Nanobody variants against a Bathyarchaeota protein

The target was the carboxypeptidase regulatory-like domain-containing protein from Candidatus Bathyarchaeota archaeon.

Target sequence: MIKIYGKVTDFEGNPIEGATVVIVSKEFEVLYQTFSDGDGKYNLNVNEGNYIALWACKDYAVKNLEYWAWNIPAYQDLEVNPRINGLEVYAINAWMPQGGLPSMQIYFRPMSLKRSREFTQRLGIGFPPSPDEIRNVSNNFSTIDIAPNLTKNEIEVIIDNQTVRVLEINKVKEAAGGNQSIYGYLIQTALPVNSKTSRNPGYSQIRIIITDRETGEKGEGCLFCKRIWEMNNWI

Starting nanobody, numbered sequentially along the chain: EVQLVESGGGLVQPGGSLTLSCAASGFTSFILYAAWYRQAPGKKRELVAYINLGGTILYMKSVKGRFTISRDNAKNSVYLQMNSLRAEDTAVYYCAAGFAGEDREYWGQGTLVTVSS

The predicted pose of the binder on its target:
Amino acid sequence: MIKIYGKVTDFEGNPIEGATVVIVSKEFEVLYQTFSDGDGKYNLNVNEGNYIALWACKDYAVKNLEYWAWNIPAYQDLEVNPRINGLEVYAINAWMPQGGLPSMQIYFRPMSLKRSREFTQRLGIGFPPSPDEIRNVSNNFSTIDIAPNLTKNEIEVIIDNQTVRVLEINKVKEAAGGNQSIYGYLIQTALPVNSKTSRNPGYSQIRIIITDRETGEKGEGCLFCKRIWEMNNWI
Amino acid sequence: EVQLVESGGGLVQPGGSLTLSCAASGFTSFILYAAWYRQAPGKKRELVAYINLGGTILYMKSVKGRFTISRDNAKNSVYLQMNSLRAEDTAVYYCAAGFAGEDREYWGQGTLVTVSS
Repeated sequence: MIKIYGKVTDFEGNPIEGATVVIVSKEFEVLYQTFSDGDGKYNLNVNEGNYIALWACKDYAVKNLEYWAWNIPAYQDLEVNPRINGLEVYAINAWMPQGGLPSMQIYFRPMSLKRSREFTQRLGIGFPPSPDEIRNVSNNFSTIDIAPNLTKNEIEVIIDNQTVRVLEINKVKEAAGGNQSIYGYLIQTALPVNSKTSRNPGYSQIRIIITDRETGEKGEGCLFCKRIWEMNNWI
Repeated sequence: EVQLVESGGGLVQPGGSLTLSCAASGFTSFILYAAWYRQAPGKKRELVAYINLGGTILYMKSVKGRFTISRDNAKNSVYLQMNSLRAEDTAVYYCAAGFAGEDREYWGQGTLVTVSS
């Protein structure tokens, strides 16, 4: 059995009691579950293996959105510390481009609870909208504009417990189906310096922490990725 | 006063079906998320199914494909359709939900489901 453990907190370090913490399969089946205690602590004992995600949430859409950590490498005990507030960082993908400046490319989608409420209010529909309400106004917008506006000052990237410099940031449109788009962010970061002492050999932990300067909301997401910069496949 | 009331529990034979309902009273706001939990005697409470408006739907592995959670915002109600019931599904089932404009999660008092020959 592998222990997955940590604390669920807000962004001020206050514990969040009664948060649901689950490990899910590719089909989003709950394989393991627990609840945080009065100190925000949780503990899961899982079979050795790789899992698609850890999910944590408390009081969805009241003040908090979801926390996601993707590609969980449960091959030794693993600490994951969800932090939740009004932003969600989801759909994190990361890669090293071939050639050019040694760097990491990271794509993610941010979502703001407050901006989501404002968006539906501007459309004259309720929050949260029903599918019928969305369809009835779908011709009145081309972009689902619920992402925070981020600069380098609002993004912190931590790879293997090292803050890495954000080199470039691009807000991009992504097709969302039909004639609608959403906003995502493509960022480029420096690589961490010598991460051979990672807690999970062969994997790096990428944490993305964002702040919406206008709404005051914060959010965090996590991706575990295979450490390809350590795999020197010289041609 | 805001209250959640579960109904639809009872005695059913293995392989049978039940629909649990959770109706909110005193509310005019929309359901933001809902969950069904269950607790068998001497066991810890466990999440059975969860749904929220962000598109997250989660089921216990043991109930996936047999149980379906749904919500109806027009009726301020949450449902759990339970098919192909097994003896190990015997428990008190609780609904929990959060509502737009409310600062807390609400819980029902529970409904007993017994699966027995």

All structures and binding effects here were predicted rather than measured, and experiments might show otherwise.

1. The first replacement, T56K in CDR2, was expected to give a far weaker binder than the starting design, which remained the baseline. Thr56 had made a hydrogen bond to Glu66 of the target, whereas the lysine lay against the target's Trp68 and formed no salt bridge with the glutamate. The binder's Tyr50 picked up a bond to Glu66, among other shifts, but its Tyr33 let go of the target's Asp59 and its Phe30 left the target's Pro128. A short, well-placed hydroxyl apparently served better than a complementary charge on a long side chain.

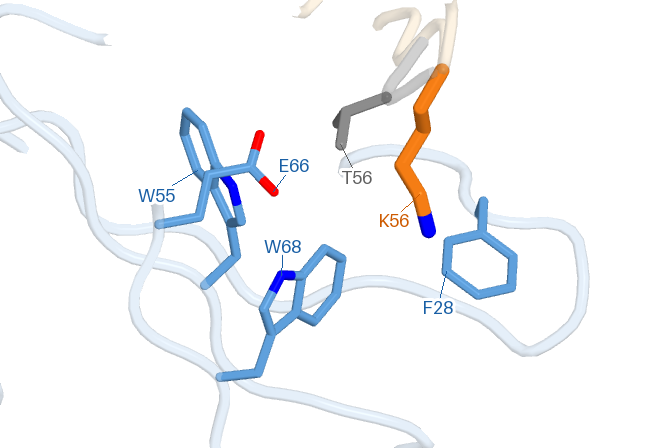
T56K near the target's Trp55, Glu66 and Trp68, with the old side chain in gray, the new one in orange and target residues in blue. Dashes in these pictures mark polar contacts in a single prediction; the description keeps to bonds found in a majority of the models.

2. With F30W in CDR1, the nanobody was expected to be a stronger binder, and this became the baseline. Tryptophan rested on the target's Pro128 just as phenylalanine had, a common pairing of an aromatic face with a proline ring. The only new contact lay elsewhere, between the binder's Leu53 and the target's Ala61, so the contacts at position 30 did not explain the gain.

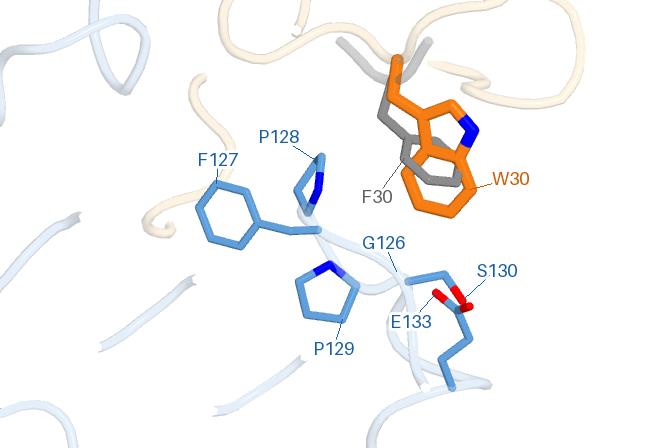
F30W beside the target's Gly126, Phe127, Pro128 and Pro129.

3. L32G, also in CDR1, made for a much weaker predicted binder, and the leucine was kept. Leu32 had bridged two target loops, touching Ala61 and Val62 in one and Pro128 in the other. Glycine only grazed the target's Tyr60 and Ala61, and the binder's Trp30 came away from Pro128 as well. Removing the side chain probably emptied a hydrophobic space between the loops, and the added backbone freedom may have loosened CDR1.

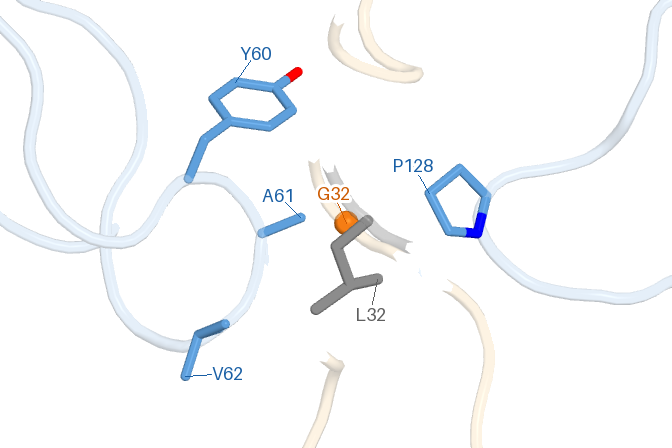
L32G with the target's Tyr60, Ala61, Val62 and Pro128.

4. A far weaker binder was expected from L58V in CDR2, so the baseline stood. Leu58 had leaned on Trp55, in a strand of the target. The valine variant could not be placed on the target reliably, which left no new contacts to compare. Valine is shorter and branches closer to the backbone, so it may have failed to reach the tryptophan, though that remained a guess.

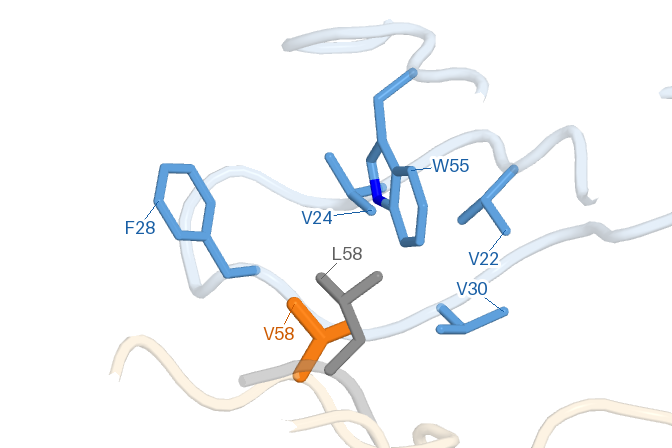
L58V with the target's Val22, Val24, Phe28, Val30 and Trp55.

5. Y33F in CDR1 was expected to make a much weaker binder and was not kept. Tyr33 had lain against the target's Asp59 and Tyr60 while hydrogen bonding to the aspartate. Phenylalanine, lacking the hydroxyl, held only Tyr60, and the binder's Leu53 lost touch with the target's Ala61. The binder gained a hydrogen bond from Tyr37 to the target's Thr20 and a salt bridge from Glu105 to the target's Lys58, but these evidently did not compensate.

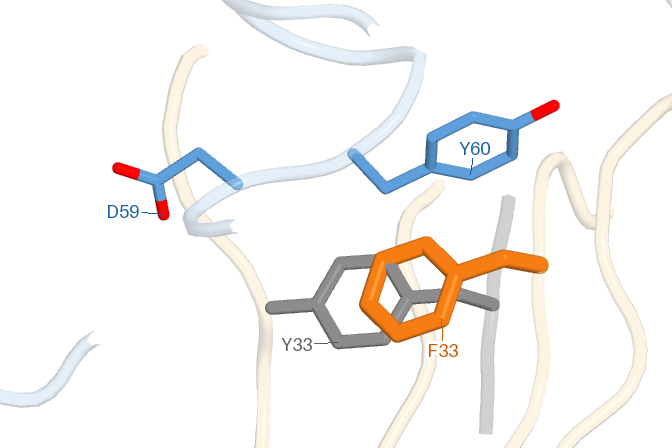
Y33F next to the target's Asp59 and Tyr60.

6. The replacement L53S in CDR2 yielded a design expected to be a stronger binder, and it joined Trp30 in the baseline. Leu53 had touched the target's Tyr60, Ala61, Phe127 and Pro128, while serine retained only Pro128. Reduced packing was no obvious reason for an improvement. Perhaps the leucine had crowded the two target loops, or a small polar group better suited a partly exposed position.

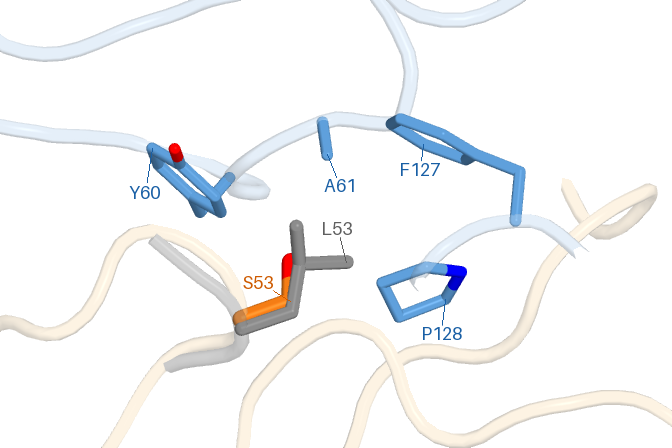
L53S among the target's Tyr60, Ala61, Phe127 and Pro128.

7. After N52P in CDR2, the prediction was for a far weaker binder, and the asparagine stayed. Asn52 had sat against the target's Tyr60 and hydrogen bonded to its Glu66. Proline kept the Tyr60 contact but had no donor to offer. The bonds from the binder's Thr56 to Glu66 and from its Tyr33 to the target's Asp59 also disappeared, and its Trp30 slid from the target's Pro128 to Gly126. Although the binder's Tyr50 reached Tyr60 and Glu66, the rigid proline seemed to have unsettled the surrounding polar network.

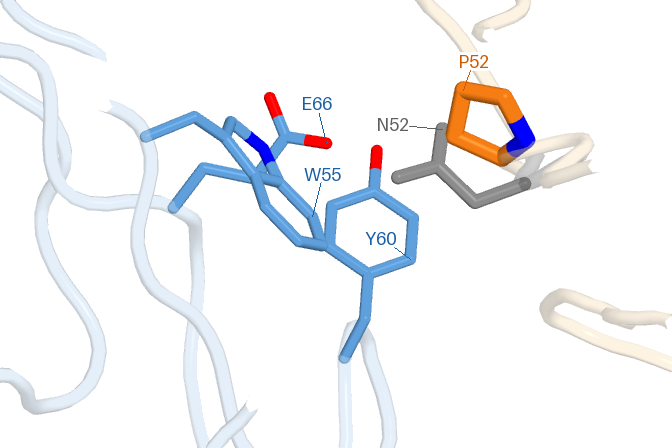
N52P with the target's Trp55, Tyr60 and Glu66.

8. Y33F came up again, now alongside Ser53, and was expected to be a weaker binder than the baseline, which was unchanged. This time the ring stayed against both Asp59 and Tyr60 of the target, giving up only the hydrogen bond. The binder's Glu105 again paired with the target's Lys58, and its Leu58 touched the target's Val30. The preserved packing may have softened the penalty relative to step 5, and the remaining loss pointed to the hydroxyl itself.

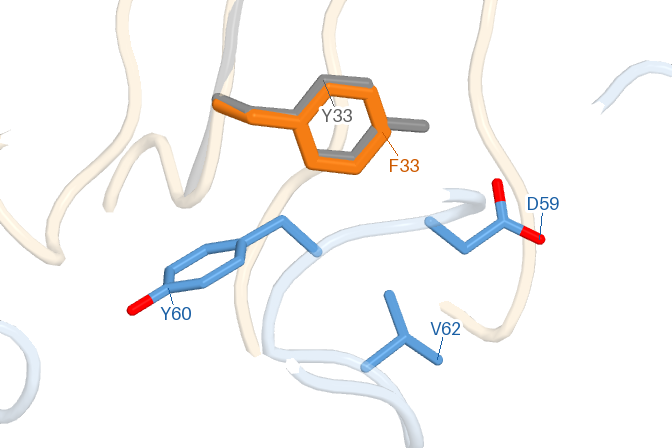
Y33F near the target's Asp59, Tyr60 and Val62.

9. N52R was expected to produce a much weaker binder and was set aside. Locally the arginine looked attractive, since it kept asparagine's packing on the target's Tyr60, added a hydrogen bond to it and formed a salt bridge with the target's Glu66. Around it, however, the binder's Tyr33, Gly54 and Thr56 lost their hydrogen bonds to Asp59, Tyr60 and Glu66 of the target, respectively. The long side chain probably won its contacts by displacing those of its neighbours.

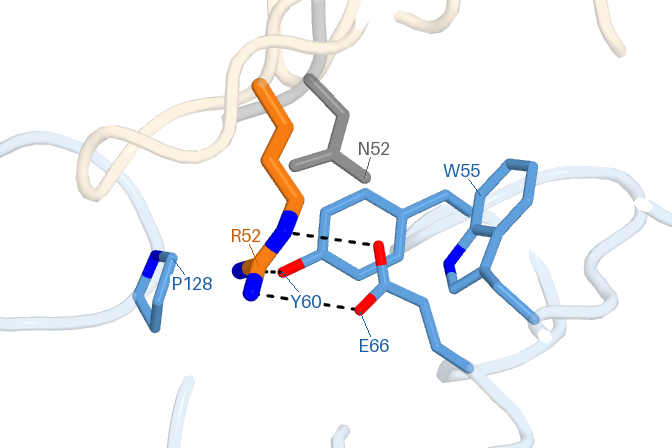
N52R with the target's Trp55, Tyr60, Glu66 and Pro128.

10. Back in CDR1, W30N gave a stronger predicted binder, and the baseline now carried Asn30 and Ser53. Like the tryptophan, asparagine lay against the target's Pro128, and it also donated a hydrogen bond to that residue's backbone. A large aromatic ring was apparently unnecessary here. This step alone could not separate the effect of the new bond from that of a smaller, more polar side chain.

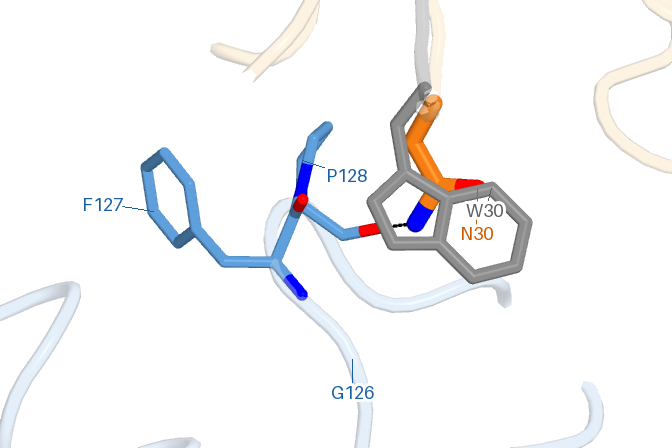
W30N beside the target's Gly126, Phe127 and Pro128.

11. With N30S, the nanobody was expected to be about as strong a binder as the baseline, and Asn30 was retained. Serine still touched the target's Pro128 but made no hydrogen bond to its backbone. That bond therefore seemed to contribute little, and the advantage over tryptophan more likely came from the small size and polarity that serine and asparagine share.

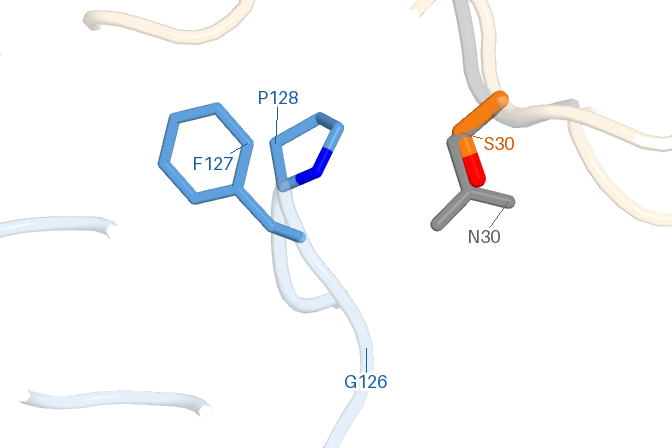
N30S beside the target's Gly126, Phe127 and Pro128.

12. N52M led to a far weaker expected binder, leaving the baseline as it was. Methionine spread across the target's Trp55, Tyr60 and Glu66 but could not replace asparagine's hydrogen bond to the glutamate. The binder's Asn30 lost the target's Pro128 altogether, and its Tyr33 no longer bonded to the target's Asp59. Proline, arginine and methionine had all broken that Tyr33 bond, which suggested that a compact Asn52 helped CDR1 and CDR2 engage together.

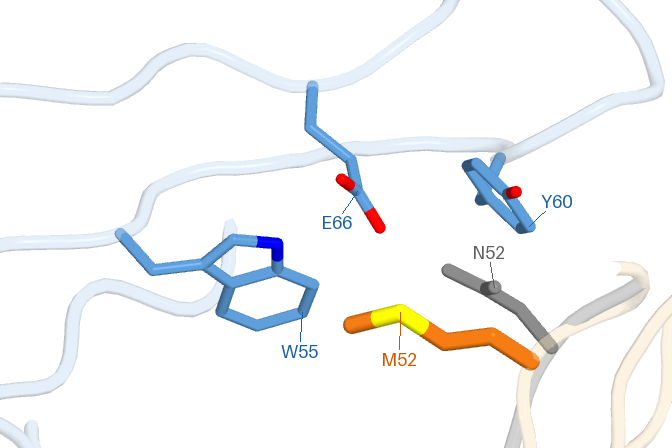
N52M with the target's Trp55, Tyr60 and Glu66.

13. For Y33L the expectation was a weaker binder, and the tyrosine remained. Leucine preserved the packing against the target's Asp59 and Tyr60 but not the hydrogen bond to the aspartate. A new bond from the binder's Glu105 to the Asp59 backbone did not make up the difference. As with phenylalanine, hydrophobic contact appeared to do only part of tyrosine's job.

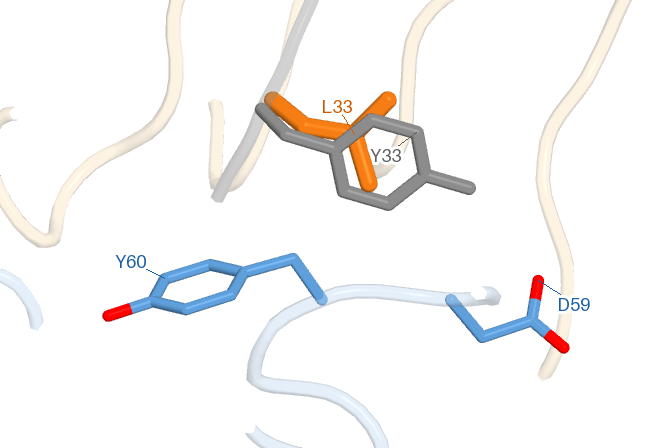
Y33L next to the target's Asp59 and Tyr60.

14. G54L in CDR2 was expected to be a much weaker binder and was not carried forward. Gly54 had hydrogen bonded through its backbone to the target's Tyr60. Leucine traded that bond for side-chain contact with Tyr60 and the target's Met111. Glycine can adopt backbone angles that strain other residues, so it may have allowed the loop shape that the bond required.

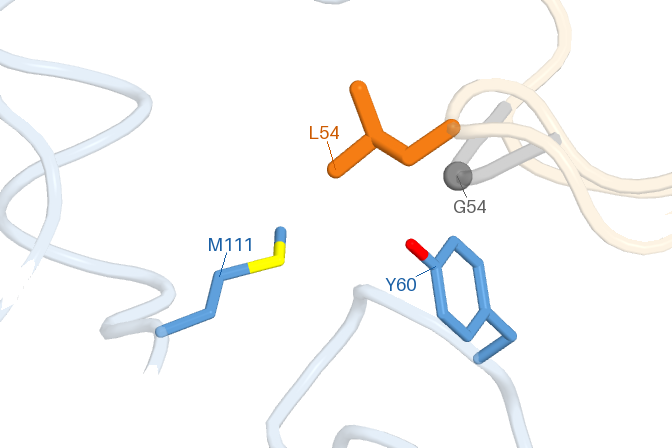
G54L near the target's Tyr60 and Met111.

The best design was the baseline set in step 10. It differed from the start by F30N+L53S and was expected to be a far stronger binder, with a confidently modelled interface.

Final sequence: EVQLVESGGGLVQPGGSLTLSCAASGFTSNILYAAWYRQAPGKKRELVAYINSGGTILYMKSVKGRFTISRDNAKNSVYLQMNSLRAEDTAVYYCAAGFAGEDREYWGQGTLVTVSS

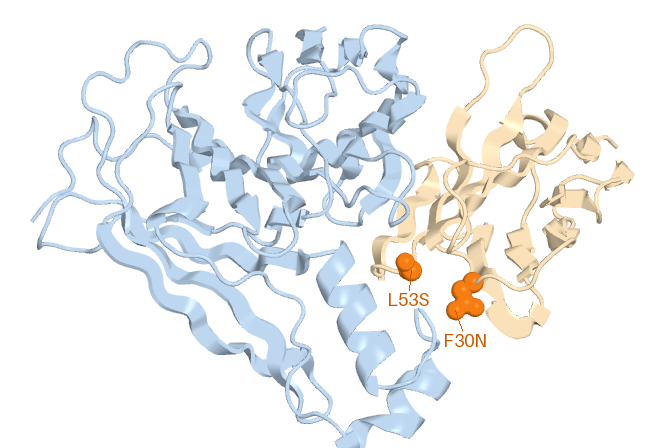
The whole final complex, with the target in pale blue, the binder in pale orange and the side chains of F30N+L53S as orange spheres.

The predictions favored a binder that met the target's Asp59, Tyr60 and Glu66 with neutral, precisely placed hydrogen-bonding groups: the Tyr33 hydroxyl, the Asn52 amide, the Gly54 backbone and the Thr56 hydroxyl. They also favored leucine at binder position 32, between the target's Ala61, Val62 and Pro128, and at position 58, against its Trp55. Beside the target's Pro128, small polar residues did best, with asparagine or serine at binder position 30 and serine at 53. The binder's Tyr37, Leu47, Tyr59, Lys61 and Lys64 extended the interface along the target's stretch from Glu27 to Phe35, partly through backbone hydrogen bonds, but were never varied. The predictions argued against shortening Leu32 or Leu58, removing the Tyr33 hydroxyl, putting proline at 52, or placing long side chains at 52, 54 or 56, even when these offered more packing or a complementary charge.